# Editing a nanobody against a DUF4376 domain protein

A tryptophan lies on one strand of the target, a DUF4376 domain-containing protein from Novosphingobium, in a site that mixes nonpolar side chains with arginines and aspartates. The binder is a nanobody, whose three variable loops (CDR1, CDR2 and CDR3) rise from a conserved framework. All structures and binding effects here are computed and would need to be confirmed by experiment.

Target sequence: MAHIFHIEREGHGGDPQPISLPEWTEVVARVEGVRMAHGDACAINPLTEDRIVIPNRGGDVELFRPDCQQWMRALWWTPEGTVRFAAPATDEDPVVQTAKVLAAQLEARVVDDDGRVYN

Starting nanobody: EVQLVESGGGLVQTGGSLRLSCTASGSISSLEFVGWYRQVPGTQYELVAGIDRDGLTYYEDSVKGRFTISRDNAKNTLYLQMNSLKPEDTGMYYCAGGLGYFQLSSWGQGTQVTVSS

Modelled complex:
């Protein structure tokens, strides 16, 4: 089962074509339902119930979740020039369709960790 | 579910070194991201160092050059080598991992690091 999905770009001959942080930022600004996250992420340690601060390294993106009416972190950019997000929890999760829109703007593809391409 | 158990904490003098270990009950390679988080007294937990499945490493600015994270998938173990320790490094250190550095699903119970003057 695929656990992680990628937005990645390849040139001629299959060479990686990195997505830059400025490109990522610009595309996110144009697509509805996503926005650049500001500040660090927070999580709750389930063993201690403490809040955990997870530094934003740049390029974290929030996705609007209609089911709970909240913006939630969903995608993150990596220094290798790829974007990653977790596999959708349900078929109604908008993340894959939104990722396809983002990928189209970047001339990139959505691929899972089993190598399947999502057009 | 992957269970994580930390070890290697203890008392050390300023300038000393410690090596933390985090051993997984299942395959540690099933975690896309795994890292060390610390709670400094009076603060929230923060990512100290992390490593993803591709081997890309992440460090808090205050530990760069002093701490080294590594992963041995054959031993199901994550390591944090901590050199040139300072009193400010004192805290409870947790190993945690999951699908991404903010989507954590597995946690340890922590190991105490105390750095004396």
């Amino acid at each position: 089962m695929a656990h992680i999905f990628h937005i990645e770009r390849e040139g001629h001959g299959g060479d990686p074509q990195p997505i830059s942080l400025p490109e990522w930022t610009e595309v996110v600004a144009r697509v509805e339902g996503v926005r650049m996250a500001h500040g660090d992420a927070c999580a709750i340690n389930p063993l201690t119930e403490d809040r955990i601060v997870i530094p934003n390294r740049g390029g974290d993106v929030e996705l609007f979740r209609p089911d709970c009416q909240q913006w939630m972190r969903a995608l993150w950019w990596t220094p290798e020039g790829t974007v990653r997000f977790a596999a959708p929890a349900t078929d109604e999760d908008p993340v894959v369709q939104t990722a396809k829109v983002l990928a189209a703007q970047l001339e990139a593809r959505v691929v899972d960790d089993d190598g399947r391409v999502y057009n | 579910e992957v269970q994580l158990v930390e070890s290697g904490g203890g008392l050390v003098q300023t300038g000393g070194s410690l090596r933390l270990s985090c051993t997984a009950s299942g395959s540690i390679s099933s975690l896309e991201f795994v890292g060390w988080y610390r709670q400094v007294p009076g603060t929230q937990y923060e990512l100290v160092a992390g490593i993803d499945r591709d081997g890309l490493t992440y460090y808090e600015d205050s530990v760069k050059g002093r701490f080294t994270i590594s992963r041995d998938n054959a031993k199901n173990t994550l390591y944090l080598q901590m050199n040139s320790l300072k009193p400010e490094d004192t805290g409870m250190y947790y190993c945690a991992g999951g699908l991404g550095y903010f989507q954590l699903s597995s946690w340890g119970q922590g190991t105490q690091v105390t750095v004396s003057s």

Numbering runs sequentially along each chain and follows no antibody scheme. Every edit is in the nanobody, and target residues are labelled as such. Each trial is compared with the current lead, at first the starting design.

## Trial 1: Y to H at position 101, F to R at position 102

Both edits replace CDR3 rings. Y101 lies against target I54, R57 and W76 and hydrogen-bonds to target D60, while F102 nestles among target A41, I54, D60, R73, A74 and W76.

The variant ranks lower, and the model cannot place it reliably. Arginine beside target R73 may be repelled, though either edit could be responsible.

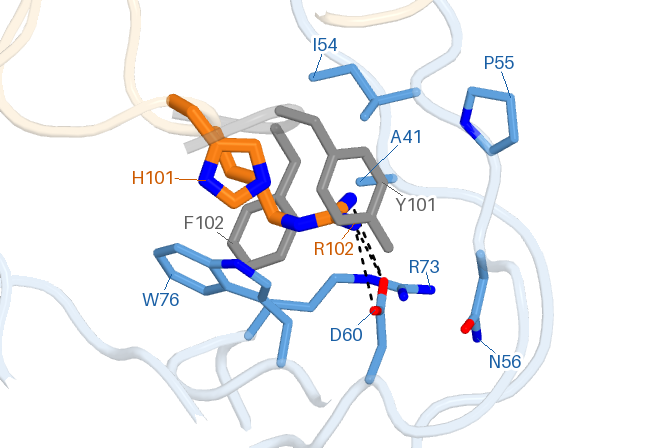
Y to H at position 101 and F to R at position 102 near target I54, D60, R73 and W76, with old side chains gray, new ones orange and target residues blue. Each close-up shows one of several predicted models, with close polar atoms joined by dashes; some don't hold up in repeat predictions, and the text doesn't count them.

## Trial 2: G to S at position 100

Serine adds a small side chain to CDR3, where G100 only grazes target W76.

Predicted affinity is essentially unchanged, so glycine stays. S100 rests against that tryptophan, but framework contacts with target T48, D50 and I52 are lost, perhaps cancelling the gain.

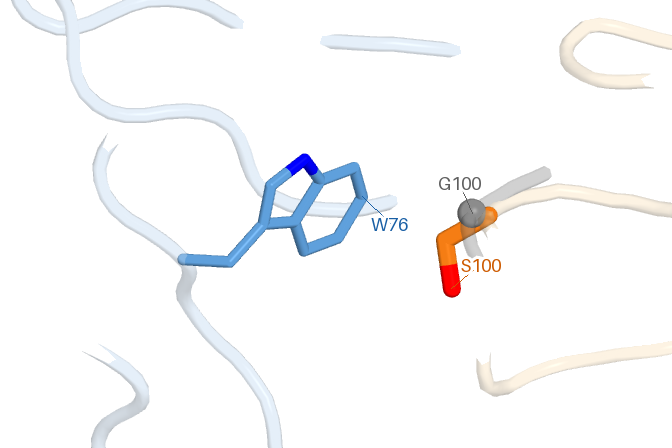
G to S at position 100, beside target W76.

## Trial 3: R to K at position 53, D to E at position 54, Y to F at position 101

In CDR2, R53 forms a salt bridge with target D113, and D54 with target R84. Both edits keep the charge, while phenylalanine removes the hydroxyl of Y101, a hydrogen-bond partner of target D60.

The design is expected to be a weaker binder and has no dependable pose. Even conservative edits alter reach and hydrogen bonding, and their effects cannot be separated here.

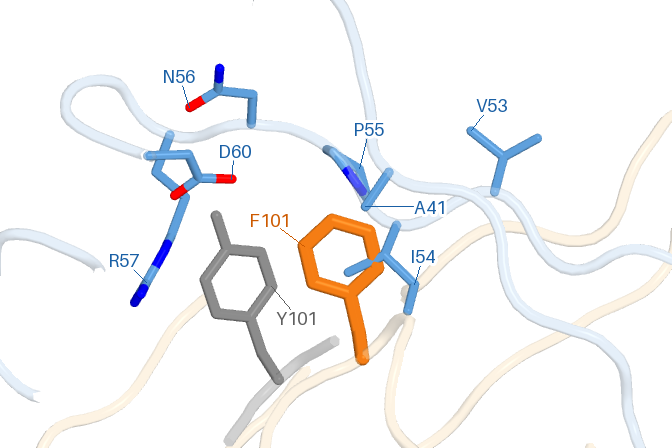
Y to F at position 101, laid onto the earlier pose near target I54, R57 and D60.

## Trial 4: Y to P at position 58, L to F at position 99, Y to D at position 101

Y58 in CDR2 leans on and hydrogen-bonds to target R57. In CDR3, L99 brushes target H3, I4, W76 and A86, and Y101 reaches target D60.

By the model, this variant is less likely to bind, and its placement is uncertain. Proline may distort the backbone, and aspartate may repel target D60.

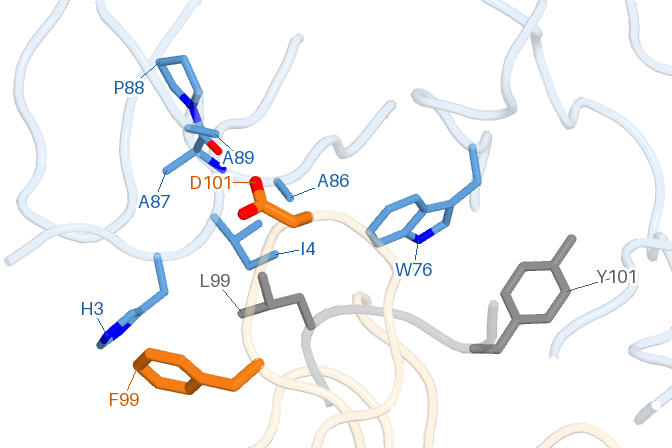
L to F at position 99 and Y to D at position 101, laid onto the earlier pose with target I4, W76 and A86.

## Trial 5: E to I at position 32, D to I at position 52, D to L at position 54

Three acids become nonpolar. E32 in CDR1 and D52 and D54 in CDR2 all form salt bridges with target R84, and E32 also touches target I4.

Predicted affinity decreases, and no convincing pose emerges. The arginine probably needs at least one acidic partner.

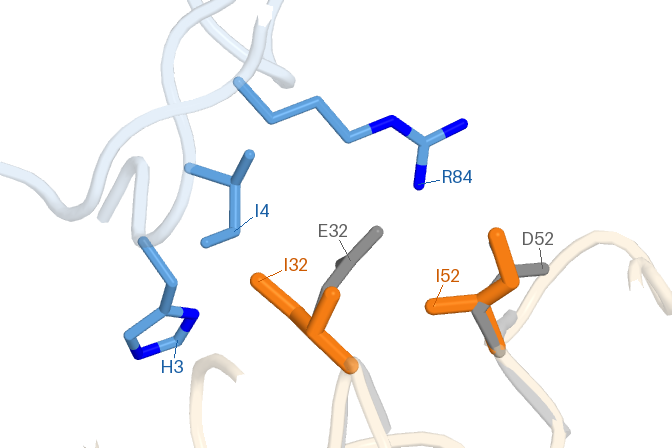
E to I at position 32 and D to I at position 52, laid onto the earlier pose near target H3, I4 and R84.

## Trial 6: Y to F at position 101, F to Q at position 102

Y101 gives up the hydroxyl facing target D60, and polar glutamine replaces the ring between target I54, R73 and W76.

This pair ranks lower, with its docking unresolved. Glutamine may cover that patch poorly, although it is not tested alone.

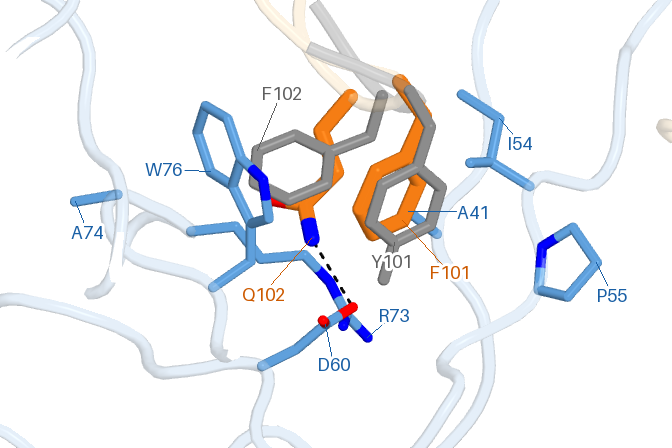
Y to F at position 101 and F to Q at position 102, near target I54, R73 and W76.

## Trial 7: L to F at position 56, F to Y at position 102

L56 in CDR2 skims target T78, P79 and E80 and becomes a ring. F102, in the patch by target A74 and W76, gains a hydroxyl.

The model expects a weaker binder and finds no trustworthy pose. A buried hydroxyl without a partner is one possible cost, but either edit may contribute.

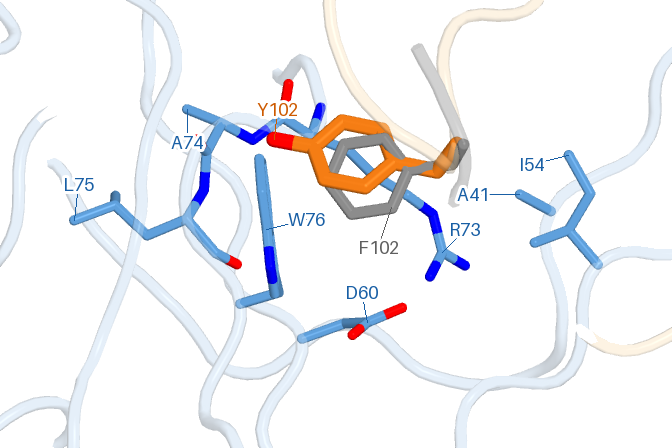
F to Y at position 102, among target I54, R73, A74 and W76.

## Trial 8: D to E at position 52, Y to W at position 101

Both side chains grow. D52 pairs with target R84, and Y101 contacts target I54, R57, D60 and W76.

Predicted affinity increases, and this design becomes the current lead. E52 keeps the salt bridge, lies along target R84 and hydrogen-bonds to target W76. W101 retains target I54 and W76 but lets go of the other two. Elsewhere, L56 gains contact with target R84, and framework Y45 loses its hydrogen bond to target D50. The longer acid and broader ring plausibly fit better, though neither can be credited alone.

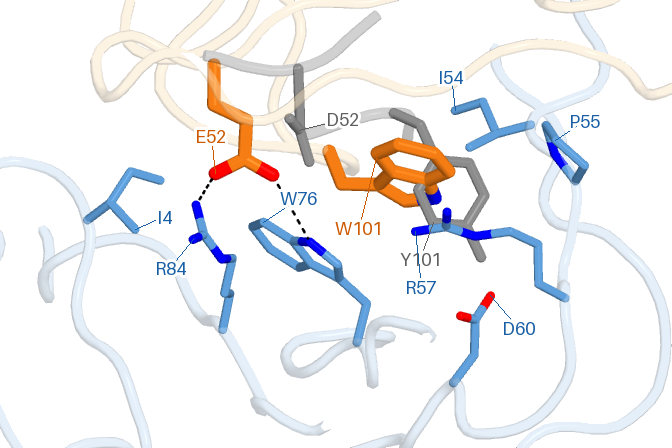
D to E at position 52 and Y to W at position 101, with target I54, W76 and R84.

## Trial 9: E to R at position 32, D to N at position 54, L to I at position 56

E32 now touches target H3 and I4, hydrogen-bonding to the histidine, and sits near the like charge of target D113. D54 pairs with target R84, and L56 rests on target T78, E80 and R84.

The variant ranks far lower and cannot be docked with confidence. Removing two acids while adding an arginine may make the surface facing target R84 too positive.

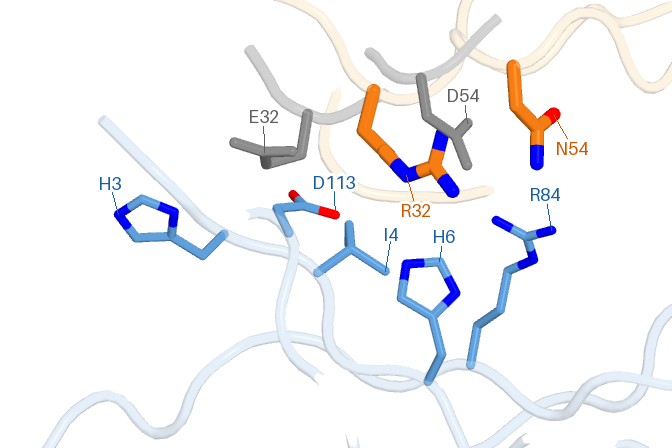
E to R at position 32 and D to N at position 54, near target H3, R84 and D113.

## Trial 10: Q to A at position 103

This edit shortens a CDR3 side chain that lightly touches target R73, W76 and A86.

The design is less likely to bind, by the model. A103 makes no lasting contact, but the lost contacts seem too faint to explain the result.

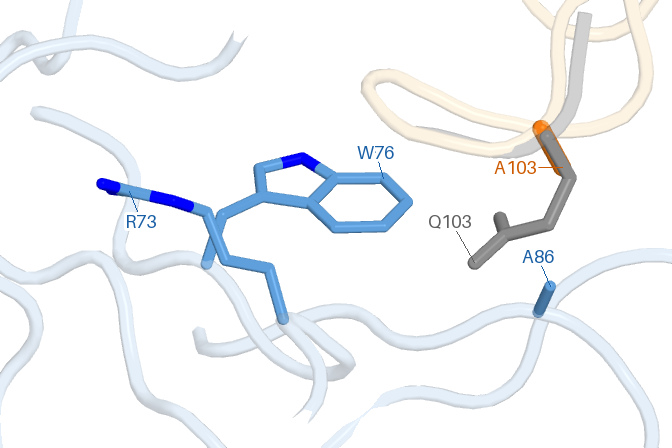
Q to A at position 103, near target R73, W76 and A86.

## Trial 11: L to M at position 99, W to Y at position 101, F to W at position 102

In CDR3, L99 grazes target H3, I4 and A86, W101 covers target I54 and W76, and F102 sits against target R73 and its neighbours.

Predicted affinity decreases, leaving no reliable pose. The new rings may fit poorly side by side, but the cause is not isolated.

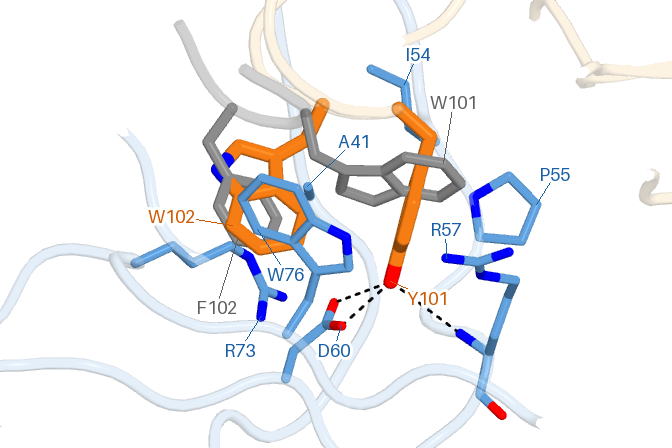
W to Y at position 101 and F to W at position 102, near target I54, R73 and W76.

## Trial 12: D to S at position 54, L to F at position 56, L to R at position 99

D54 bridges to target R84, L56 lies on target T78, E80 and R84, and L99 has only glancing contact with target H3, I4 and A86.

The variant is expected to be a much stronger binder and becomes the current lead. S54 touches target D113, and F56 covers the same residues as leucine did. R99 hydrogen-bonds to the backbone of target A87 and rests on target A89, while Y58 gains a hydrogen bond to target W76. A backbone bond from framework L47 to target V53 is lost.

Broader packing and a new anchor for CDR3 may explain the gain, which belongs to the three edits together. The D54 salt bridge proves dispensable here, with E52 still in place.

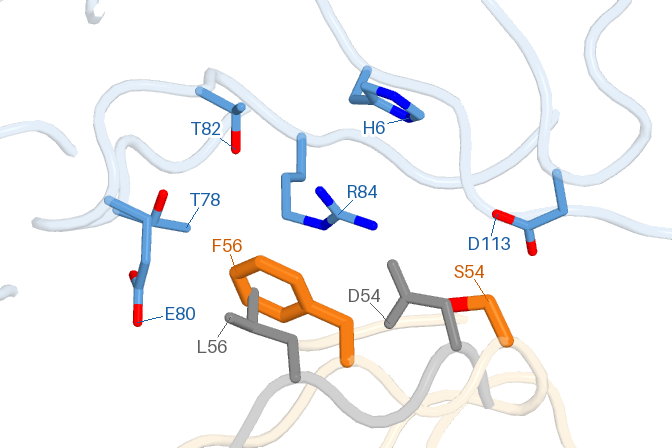
D to S at position 54 and L to F at position 56, with target T78, E80, R84 and D113.

## Trial 13: Q to D at position 103

An acid replaces the glutamine that brushes target R73 and A86.

The ranking hardly moves, and glutamine is kept. D103 grazes only target A86 and forms no salt bridge with the arginine.

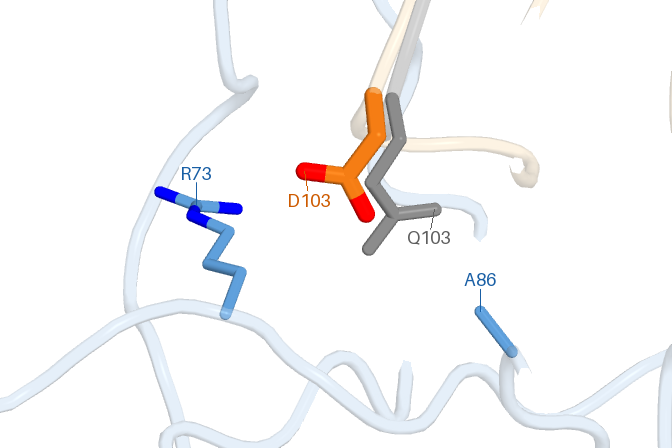
Q to D at position 103, near target R73 and A86.

## Trial 14: L to F at position 104

L104 in CDR3, now only just in reach of target A43, becomes a larger, rigid ring.

Predicted affinity decreases sharply, and the pose becomes uncertain. The sparse contacts do not explain this, though the ring may crowd the interface or reshape CDR3.

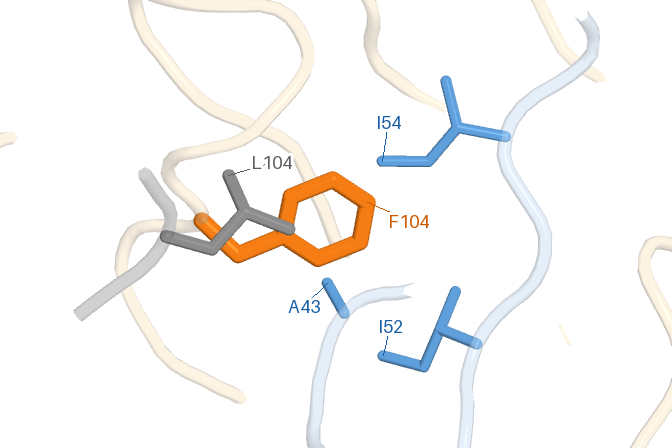
L to F at position 104, near target A43, I52 and I54.

## Trial 15: I to L at position 28

This edit moves the branch point of a CDR1 side chain that has no regular contact with the target.

The variant ranks about level and is not carried forward. L28 also stays clear of the target, which probably explains the indifference.

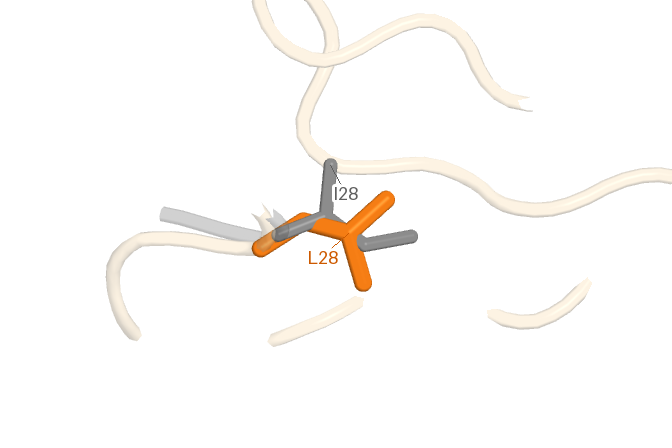
I to L at position 28, with no target residue close enough to draw.

## Trial 16: E to A at position 32

Alanine removes an acid that touches target A2, H3 and I4 and lies close to target D113.

By the model, this design is more likely to bind, and it becomes the current lead. A32 still contacts target H3 and I4, and R53 regains its salt bridge with target D113. Relief of repulsion between the two acids is the likely reason. Isoleucine and arginine also removed this charge, but they are bulkier and came with other edits.

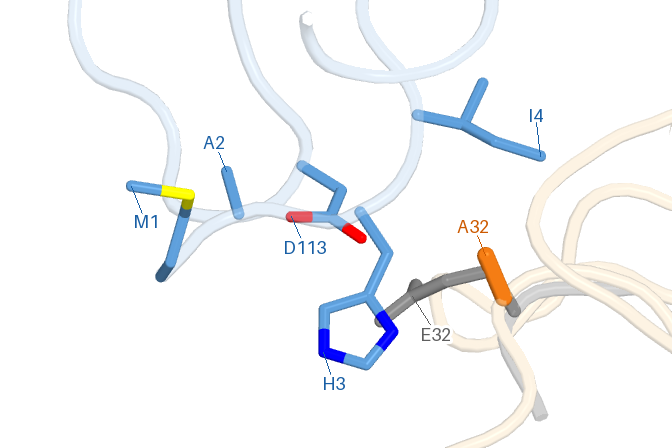
E to A at position 32, near target H3, I4 and D113.

## Trial 17: F to D at position 102

A short acid replaces the ring surrounded by target A41, I54, D60, R73, A74 and W76.

The design ranks far lower. D102 leaves the patch and merely skims target C42 and A43. Framework Y45 loses its backbone bond to target V53, and new salt bridges from binder D61 and K64 to target R57 and E80 do not compensate. Tested alone, this edit suggests that the patch needs a broad, nonpolar side chain.

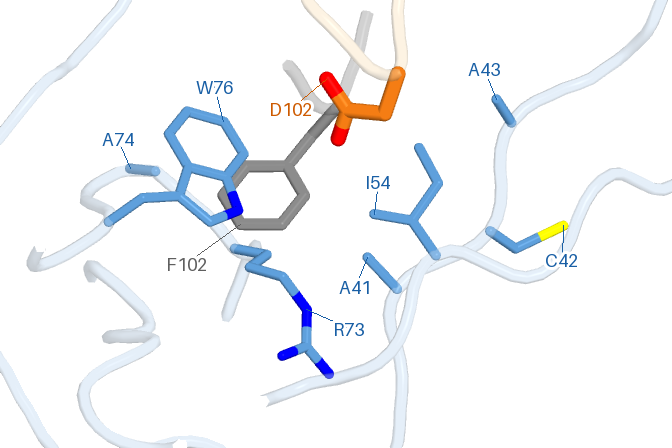
F to D at position 102, with target A41, I54, R73 and W76.

## Trial 18: W to I at position 101, F to W at position 102

One side chain shrinks as its neighbour grows. W101 lies on target I54, P55 and W76, and F102 fills the adjoining patch.

Predicted affinity holds steady, so the current lead stays. I101 keeps only target W76, while W102 occupies much the same patch as before, adding target L75 and losing target A41. Unlike in trial 11, tryptophan is tolerated, perhaps because its neighbour is smaller.

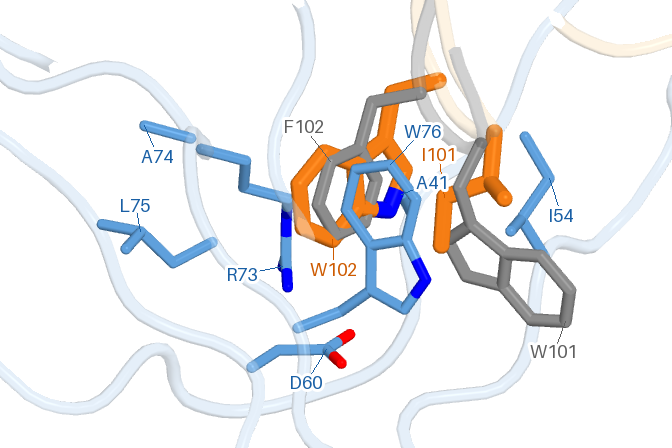
W to I at position 101 and F to W at position 102, with target I54, L75 and W76.

## Trial 19: T to K at position 57

Lysine brings a positive charge to CDR2, where T57 lightly touches target E80.

The variant is about as likely to bind, by the model, and is set aside. K57 remains at the fringe of that glutamate and forms no salt bridge.

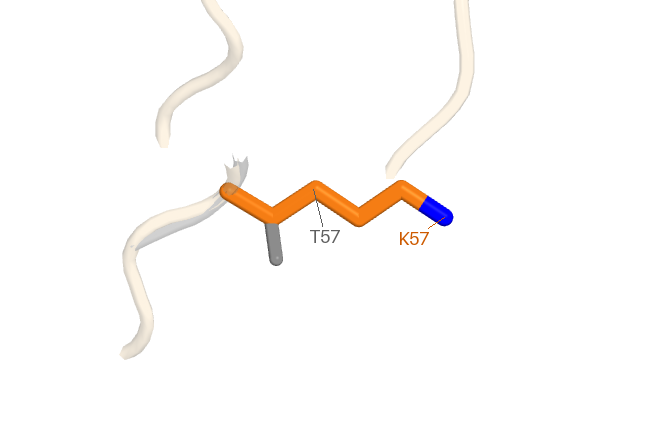
T to K at position 57, with no target residue close enough to draw.

## What this target wants from a binder

The best design comes from trial 16 and carries A32, E52, S54, F56, R99 and W101. It ranks far higher than the start, and its predicted interface is confident.

Final nanobody: EVQLVESGGGLVQTGGSLRLSCTASGSISSLAFVGWYRQVPGTQYELVAGIERSGFTYYEDSVKGRFTISRDNAKNTLYLQMNSLKPEDTGMYYCAGGRGWFQLSSWGQGTQVTVSS

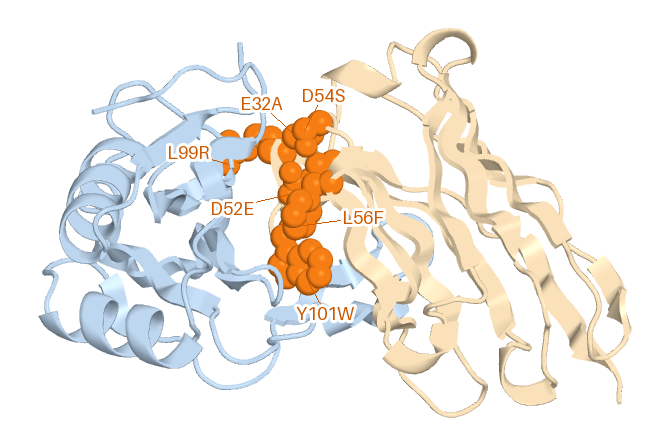
The final complex, with the target pale blue, the binder pale orange and side chains that differ from the start as orange spheres.

The predictions favor an aromatic core in CDR3, with W101 over target I54 and W76 and F102 in the patch by target R73 and A74. Isoleucine and tryptophan together are a comparable alternative. Beside them, R99 reaches the backbone of target A87.

In CDR2, the favored design pairs an acid at position 52 with target R84 and R53 with target D113 and D114. It has a small neutral residue at 54, a ring at 56 over target T78, E80 and R84, and Y58 hydrogen-bonded to target W76. Several of these arrived in groups, so their individual value is uncertain. In CDR1, a small uncharged residue suits position 32.

The framework also carries the interface, though it was never edited. Y45 pairs its backbone with target R51 and V53, and Y37, Y94 and W107 gather around target I52.

The predictions argue against an acid at 32 or 102, alanine at 103, phenylalanine at 104, and stripping all the acids from around target R84. Charges added at the rim, at 57 or 103, bring no predicted gain.